What should a binder do with a lone glutamate on a strand, ringed by leucines, a methionine and a phenylalanine? That is the puzzle set by this target, the DUF503 domain-containing protein from Actinomycetota.

The target's sequence is MVLGLLELELHLPYCNSLKSKRKIVKSIIHKVRNRYNVSISEMDNNDLWQRTLIGISCVSKTENNVKNLFEKIEKEIFDTHLVNKIDKKISIFDSRI
The starting binder, an 89-residue minibinder, is DDDDDDDDDDDDDDDDDLEKFEARKNHILNVLANANGVAKFRRRTARNALKDEFEKYKGDLEALKEILELFEKVAEKFQKESKRAKRKQ

The two are predicted to dock like this:
């Protein structure tokens, strides 16, 4: 059994307030959570208006299943054209190790 | 000679196992929260993952056992990561 953590640092080029940022980020989180079997959450709102950090996690039987799912989620997020990727980090934990 | 037969009720074991699994979950959540050398975001993401997986599989004790074993390993790795981060300061 494998846990994957995906950390996405995002730029929101059209965001001009903390309220607007929260609305955009909440929309992305809701869409992903409803469509994919993952846990997804945002970093605290102490960040700049045009930056956010989103955490996504998946538990599956294989590392490949986790990576394939994360690729689909990334595509869905960036196809909104509301955010751009600043940085991406993947962590994999395996119960056998 | 029938004094031994009232303690062998297997139906109670599933409820007791769920209560024990709930306690294990809560312990893991606490360990993850207190790994203060690990970034707050990473701790929060891992804790949310455990909460979600535990709730999803509440009706399947074998799945819960596997989930708890996985997250016990995650908690161990976070504790090691936390200690290493503090030494580098």
């Amino acid at each position: 059994m494998v846990l994957g953590l995906l950390e996405l640092e995002l730029h929101l080029p059209y965001c001009n307030s903390l309220k607007s940022k929260r609305k955009i980020v909440k929309s992305i989180i809701h869409k992903v959570r409803n469509r994919y079997n993952v846990s997804i959450s945002e970093m605290d709102n102490n960040d700049l208006w045009q930056r956010t950090l989103i955490g996504i996690s998946c538990v599956s039987k294989t590392e490949n299943n986790v990576k394939n799912l994360f690729e689909k989620i990334e595509k869905e997020i960036f196809d909104t054209h509301l955010v751009n990727k600043i940085d991406k980090k993947i962590s994999i934990f395996d119960s056998r190790i | 000679d029938d004094d031994d037969d009232d303690d062998d009720d297997d139906d109670d074991d599933d409820d007791d196992d769920l209560e024990k699994f709930e306690a294990r979950k809560n312990h893991i959540l606490n360990v993850l929260a207190n790994a203060n050398g690990v970034a707050k975001f990473r701790r929060r993401t891992a804790r949310n993952a455990l909460k979600d997986e535990f709730e999803k599989y509440k009706g399947d004790l074998e799945a819960l056992k596997e989930i708890l074993e996985l997250f016990e390993k995650v908690a161990e790795k976070f504790q090691k990561e936390s200690k290493r981060a503090k030494r580098k300061q």

Where do the two proteins meet? The glutamate is the target's Glu7. Around it, strands offer Leu3, Leu5, Val59 and Phe93, serines such as Ser39, Ser41 and Ser91 add polar spots, and loops bring in Met1, Asn37, Met43 and Ser95. The binder lays two helices here. Its second helix runs past Glu7, Met43 and Ser39, while its third covers Met1, Leu3, Val59 and Phe93.

How firm is all this? The structures and the binding outcomes alike are computed, not measured, and only experiments could confirm them. Each mutant below is compared with the working design, the best one so far.

What does Arg42Lys do to the binding of the binder? Arg42, on the second helix, forms a salt bridge with the target's Glu7 and a hydrogen bond to Ser91. The change is predicted to enhance binding, by a plain margin, so Lys42 joins the working design. Oddly, the modelled lysine makes only light contact with Leu5, Glu7, Ser91 and Phe93. It keeps the positive charge near Glu7, but the contacts alone don't explain the gain.

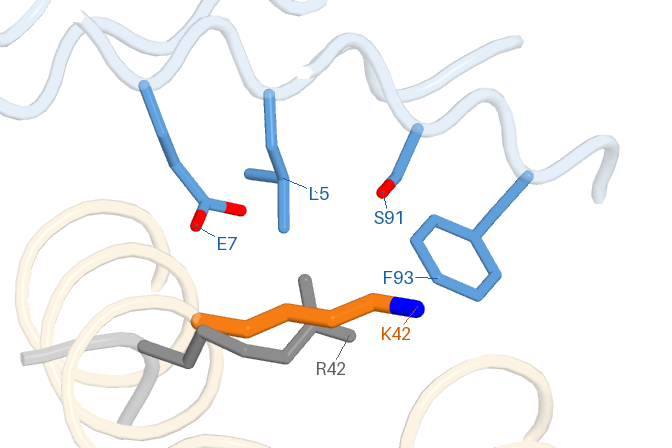
Arg42Lys in close-up, with the target's Leu5, Glu7, Ser91 and Phe93; the old side chain is gray, the new one orange and the target's residues blue. The close-ups each come from a single predicted structure, whose polar contacts are dashed; a bond that most other predictions lack is treated as absent in the text.

Is binding to the target preserved in the Glu53Asp mutant? Glu53 sits further along the second helix and rests against the target's Val59. No, binding is predicted to be much reduced, and Glu53 stays. Asp53 still reaches Val59, and the binder's Phe71 even gains contact there. The change keeps the charge and merely shortens the side chain, so nothing in the contacts accounts for so large a loss.

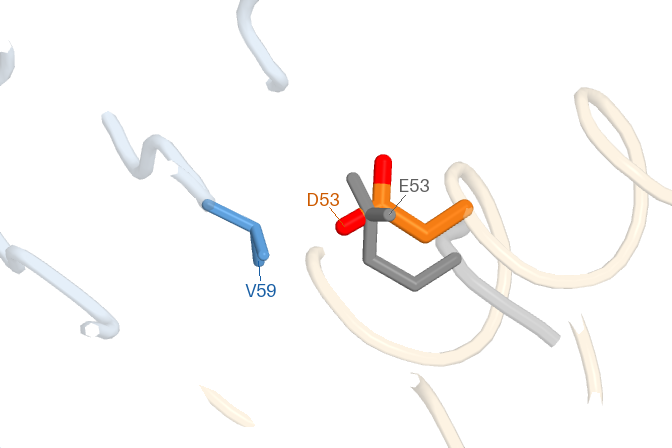
Glu53Asp in close-up, beside the target's Val59.

Would you kindly say whether Phe71Met/Val74Tyr is a gain or a loss? Both residues are on the third helix: Phe71 lies against the target's Leu3, and Val74 against Leu3 and Phe93. Seemingly a loss, and a large one by prediction, so the working design keeps Phe71 and Val74. The mutant has no reliably modelled placement on the target, which leaves no new contacts to read. Perhaps the bulkier, more polar tyrosine fits poorly in this greasy area, but the two changes can't be told apart.

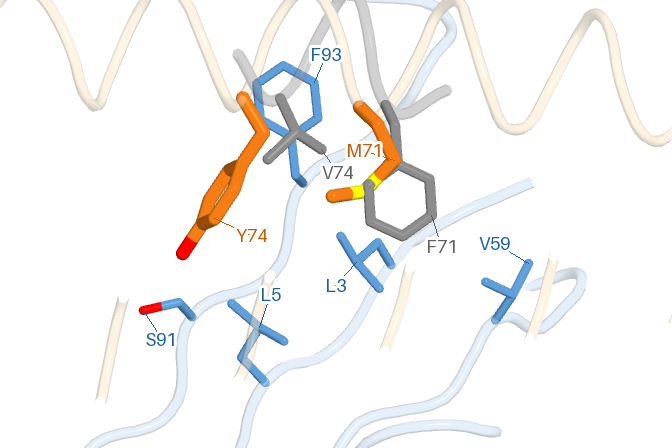
Phe71Met/Val74Tyr in close-up, with the target's Leu3, Leu5, Val59, Ser91 and Phe93.

What happens to binding with Lys42Glu/Leu61Pro? Lys42 lightly touches the target's Leu5, Glu7, Ser91 and Phe93; Leu61, on the third helix, has no steady contact with the target. The pair is predicted to impair binding, and neither change is kept. Glu42 does find partners, a salt bridge with the target's Lys89 and a hydrogen bond to Ser91. Still, it puts a second negative charge near Glu7, a likely source of repulsion, though the proline may share the blame.

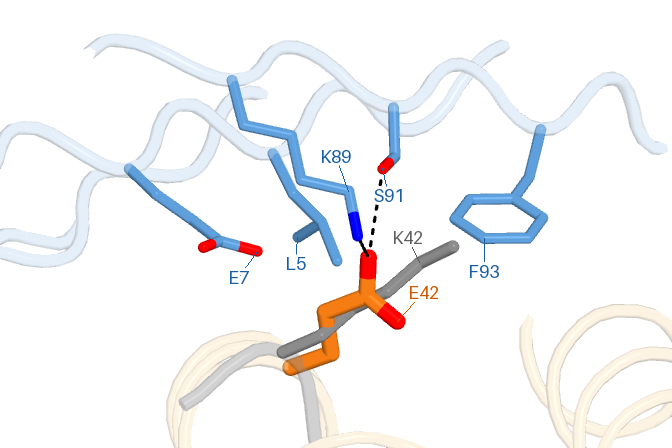
Lys42Glu in close-up, with the target's Leu5, Glu7, Lys89, Ser91 and Phe93.

Does the Asp52Gln mutant preserve binding? Asp52, on the second helix, hydrogen-bonds to the target's Ser39 and lies against it. No, it is predicted to bind less well, and Asp52 remains. Gln52 still leans on Ser39 but no longer forms the hydrogen bond. The lost bond is the likely cost: glutamine is polar too, but longer and uncharged.

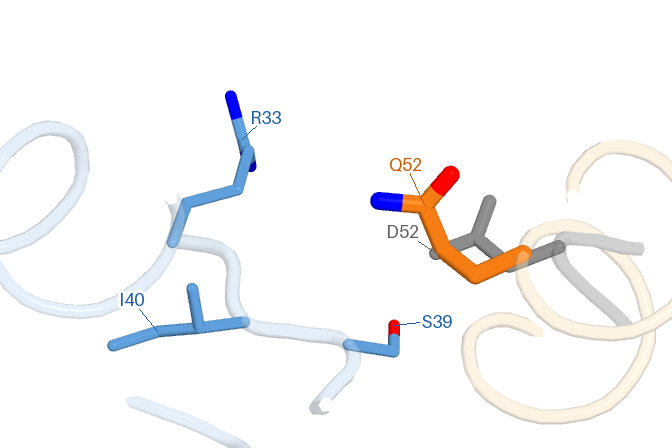
Asp52Gln in close-up, with the target's Arg33, Ser39 and Ile40.

And Lys42Ser/Asp52Ser: a gain or a loss, in your view? The first change replaces the lysine with its light contacts around Glu7, the second the aspartate bonded to Ser39. Seemingly a loss, according to the predictions, and the working design stands. Ser42 forms a hydrogen bond to Glu7, while Ser52 only grazes Ser39. Serine is small and neutral, so the mutant probably gives up both reach and charge, though which position costs more is unclear.

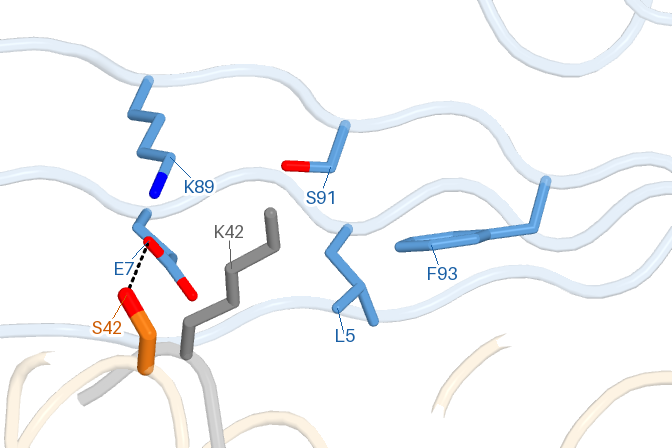
Lys42Ser in close-up, with the target's Leu5, Glu7, Lys89, Ser91 and Phe93.

What does Leu70Pro do to binding? Leu70 is at the heart of the third helix's contact, touching the target's Met1, Leu3, Val59 and Ser95. The change is predicted to impair binding severely, and Leu70 stays. The modelled complex gives no dependable position for the mutant. Proline is a poor fit inside a helix, so the helix itself may be disturbed.

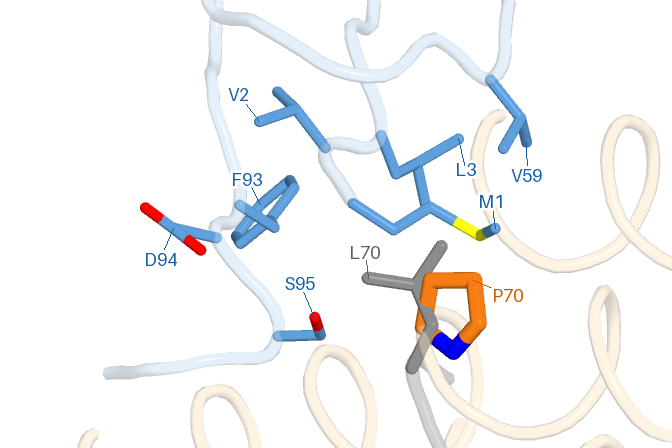
Leu70Pro in close-up, with the target's Met1, Val2, Leu3, Val59, Phe93, Asp94 and Ser95.

Is binding preserved in the Leu70Glu/Phe71Leu mutant? Here Leu70, with its contacts to Met1, Leu3, Val59 and Ser95, changes together with Phe71, which rests on Leu3. No, binding is predicted to drop sharply, and both original residues remain. Once more the model offers no trustworthy placement. A charged glutamate is an unlikely match for Met1, Leu3 and Val59, but the smaller side chain at 71 could contribute as well.

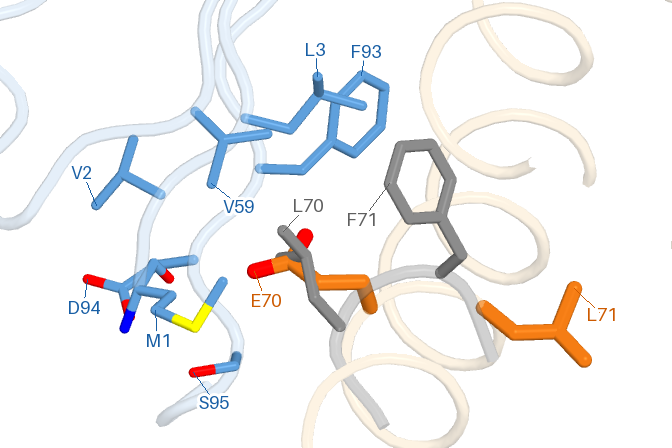
Leu70Glu/Phe71Leu laid onto the earlier design's pose, with the target's Met1, Val2, Leu3, Val59, Phe93, Asp94 and Ser95.

If position 70 is greasy, is Leu70Trp a gain or a loss? Tryptophan would take over leucine's place against Met1, Leu3, Val59 and Ser95. Seemingly a loss, again a large one in the predictions, and leucine holds its place. No well-defined pose emerges from the model. Tryptophan is nonpolar enough, so its much greater bulk is the likelier problem.

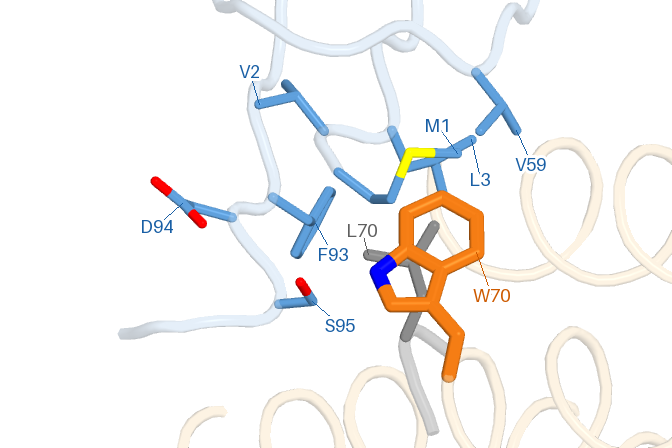
Leu70Trp in close-up, with the target's Met1, Val2, Leu3, Val59, Phe93, Asp94 and Ser95.

What does Asn48Lys do to the binding? Asn48, on the second helix, makes a hydrogen bond to the target's Ser41. The change is predicted to enhance binding by a large margin, and Lys48 joins Lys42 in the working design. The bond to Ser41 is gone, and Lys48 lies along the target's Met43 instead. Lysine's long carbon chain can cover a methionine in a way that short asparagine can't, which may be part of the benefit.

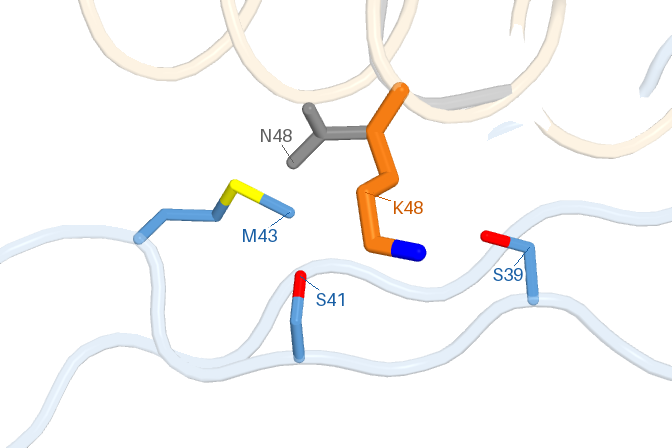
Asn48Lys in close-up, with the target's Ser39, Ser41 and Met43.

Is binding preserved in the Lys42Arg/Glu66Trp mutant? In the working design Lys42 now lies against Glu7, and its backbone hydrogen-bonds to that residue; Glu66, on the third helix, touches the target's Met1. No, it is predicted to be far weaker, so Lys42 and Glu66 stay. The mutant can't be placed on the target with any assurance. Arginine at 42 was modelled in a clear pose in the starting design, so bulky Trp66 is the natural suspect, but no mutant tests it alone.

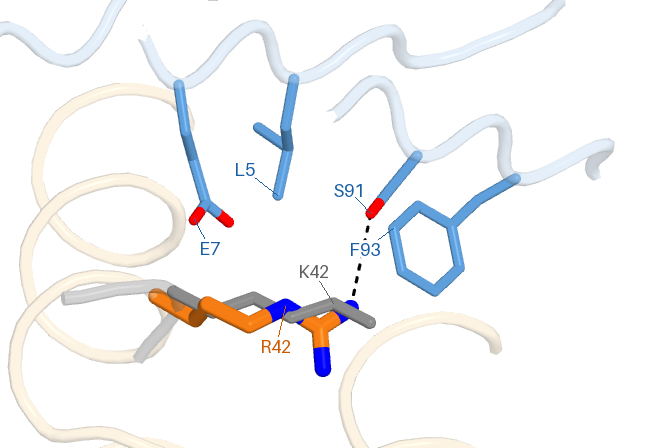
Lys42Arg in close-up, with the target's Leu5, Glu7, Ser91 and Phe93.

Would you call Thr45Ala a gain or a loss? Thr45 faces the target from the second helix, resting on Leu5 and Gly55. Seemingly a loss, and a heavy one as predicted; Thr45 is retained. Ala45 has only faint contact with Leu5, Met43 and Ser57. Nearby, the binder's Phe41 loses Leu53 and Lys48 loses Met43, while Phe71 gains Val59. The smaller side chain probably leaves this part of the interface loosely filled.

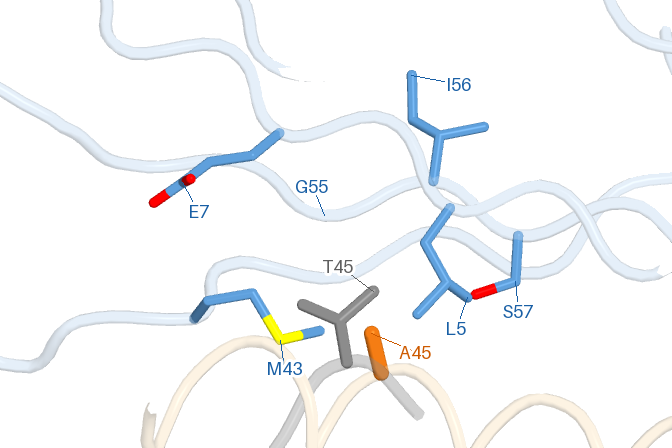
Thr45Ala in close-up, with the target's Leu5, Glu7, Met43, Gly55, Ile56 and Ser57.

What does Lys73Asp do to binding? Lys73, on the third helix, lies against the target's Ser95. The change is predicted to impair binding, and the lysine is kept. Asp73 scarcely reaches Ser95, although the binder's Lys77 picks up a hydrogen bond to the backbone of Asp94. Swapping a long positive side chain for a short negative one close to Asp94 is a plausible reason for the loss.

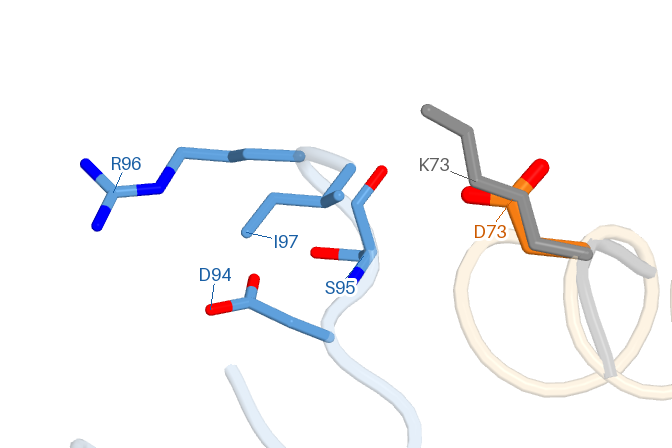
Lys73Asp in close-up, with the target's Asp94, Ser95, Arg96 and Ile97.

Does Phe41Thr/Glu53Phe preserve binding? Phe41, on the second helix, covers the target's Glu7, Met43, Leu53, Ile54 and Gly55, while Glu53 touches only Val59. Preserved and improved, by prediction, and both changes enter the working design. Thr41 hydrogen-bonds to Glu7 and keeps Met43 and Leu53. Phe53 spreads over Val38, Ser39, Ser57, Cys58 and Val59. Elsewhere, the binder's Ile67 gains Val59, and Lys73 gains a hydrogen bond to the backbone of Ile97. The new aromatic surface at 53 probably helps, but the two changes come as a pair and can't be credited separately.

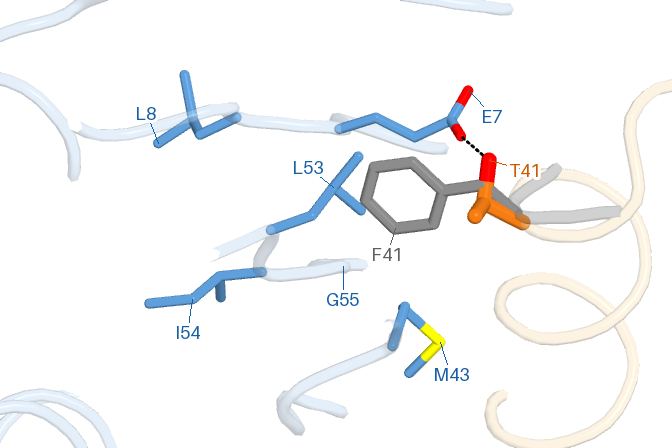
Phe41Thr in close-up, with the target's Glu7, Leu8, Met43, Leu53, Ile54 and Gly55.

Is Lys77Ile a gain or a loss? Lys77, on the third helix, rests on the target's Phe93. Seemingly a loss, predicted to be large, so Lys77 stays. The whole binder is modelled in a different pose, with Ile77 now against Ser39, Ile40, Met43, Gly55 and Ile56. A greasy side chain in place of a charged one may favor that other arrangement.

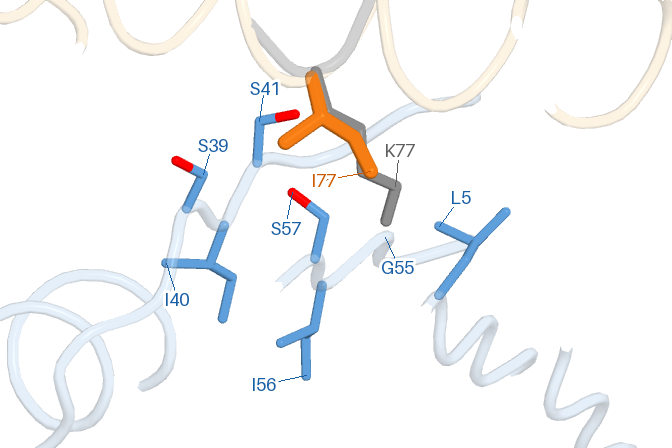
Lys77Ile in close-up, the old binder laid onto the new pose, with the target's Leu5, Ser39, Ile40, Ser41, Gly55, Ile56 and Ser57.

What does Thr45Met do to binding? Thr45 still touches Leu5 and Gly55. The change is predicted to leave binding essentially unchanged, and the working design keeps threonine. Met45 reaches more of the target: Leu5, Leu6, Glu7, Met43, Gly55 and Ile56. Yet Thr41 loses its hydrogen bond to Glu7 and its contact with Leu53, Lys42 trades its backbone bond to Glu7 for contact with Phe93, and Lys48 comes near the like-charged Arg33. Gains and losses seem to cancel.

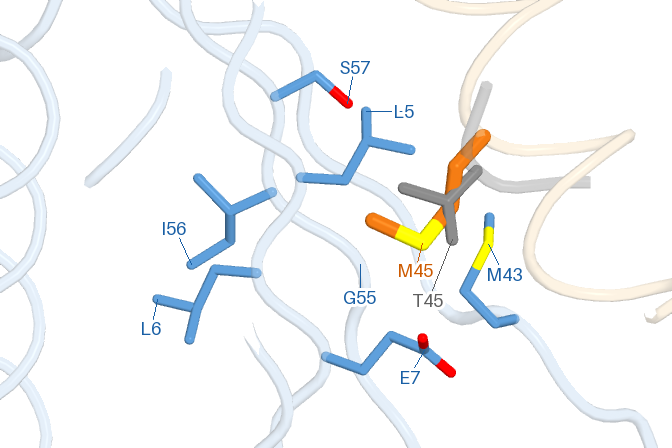
Thr45Met in close-up, with the target's Leu5, Leu6, Glu7, Met43, Gly55, Ile56 and Ser57.

Which design comes out best? It is the one carrying Phe41Thr/Arg42Lys/Asn48Lys/Glu53Phe, predicted to bind far better than the start.

Its sequence is DDDDDDDDDDDDDDDDDLEKFEARKNHILNVLANANGVAKTKRRTARKALKDFFEKYKGDLEALKEILELFEKVAEKFQKESKRAKRKQ

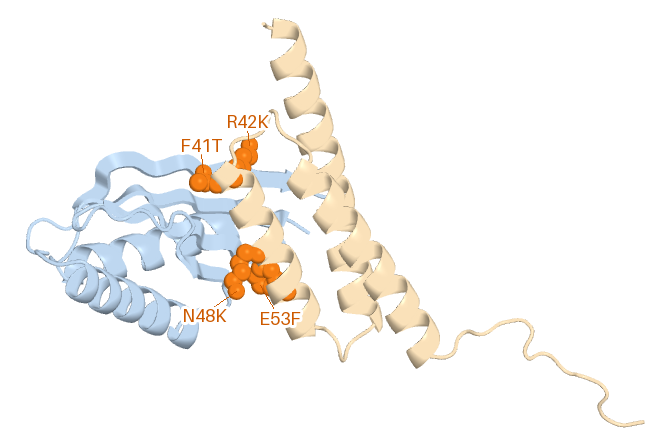
The whole final complex, target pale blue and binder pale orange, with the side chains that differ from the start as orange spheres.

So what does this target want from a binder? Around Glu7, the predictions favor lysine at 42 over arginine; glutamate and serine fare worse there, though each was tried alongside another change. Threonine at 41 can bond to Glu7, but its value is known only together with Phe53. At 45 the site wants more than alanine, and threonine and methionine serve about equally well. Lysine at 48, over Met43, is the clearest single gain.

What about the serine and valine side? Aspartate at 52 suits Ser39, and losing their hydrogen bond goes with weaker predicted binding. At 53, a broad phenylalanine looks promising, while aspartate does badly.

And the third helix? Leucine at 70 is the safest choice against Met1, Leu3 and Val59: proline and tryptophan each fail in the predictions, as does glutamate in a paired change. Phe71 and Val74 are best left nonpolar and unchanged, with the caution that they were only altered in company. Lysines suit 73 and 77, near Ser95 and Phe93. What to avoid, then, is added negative charge near Glu7 or Asp94, and proline, charge or extra bulk at the greasy center of the third helix.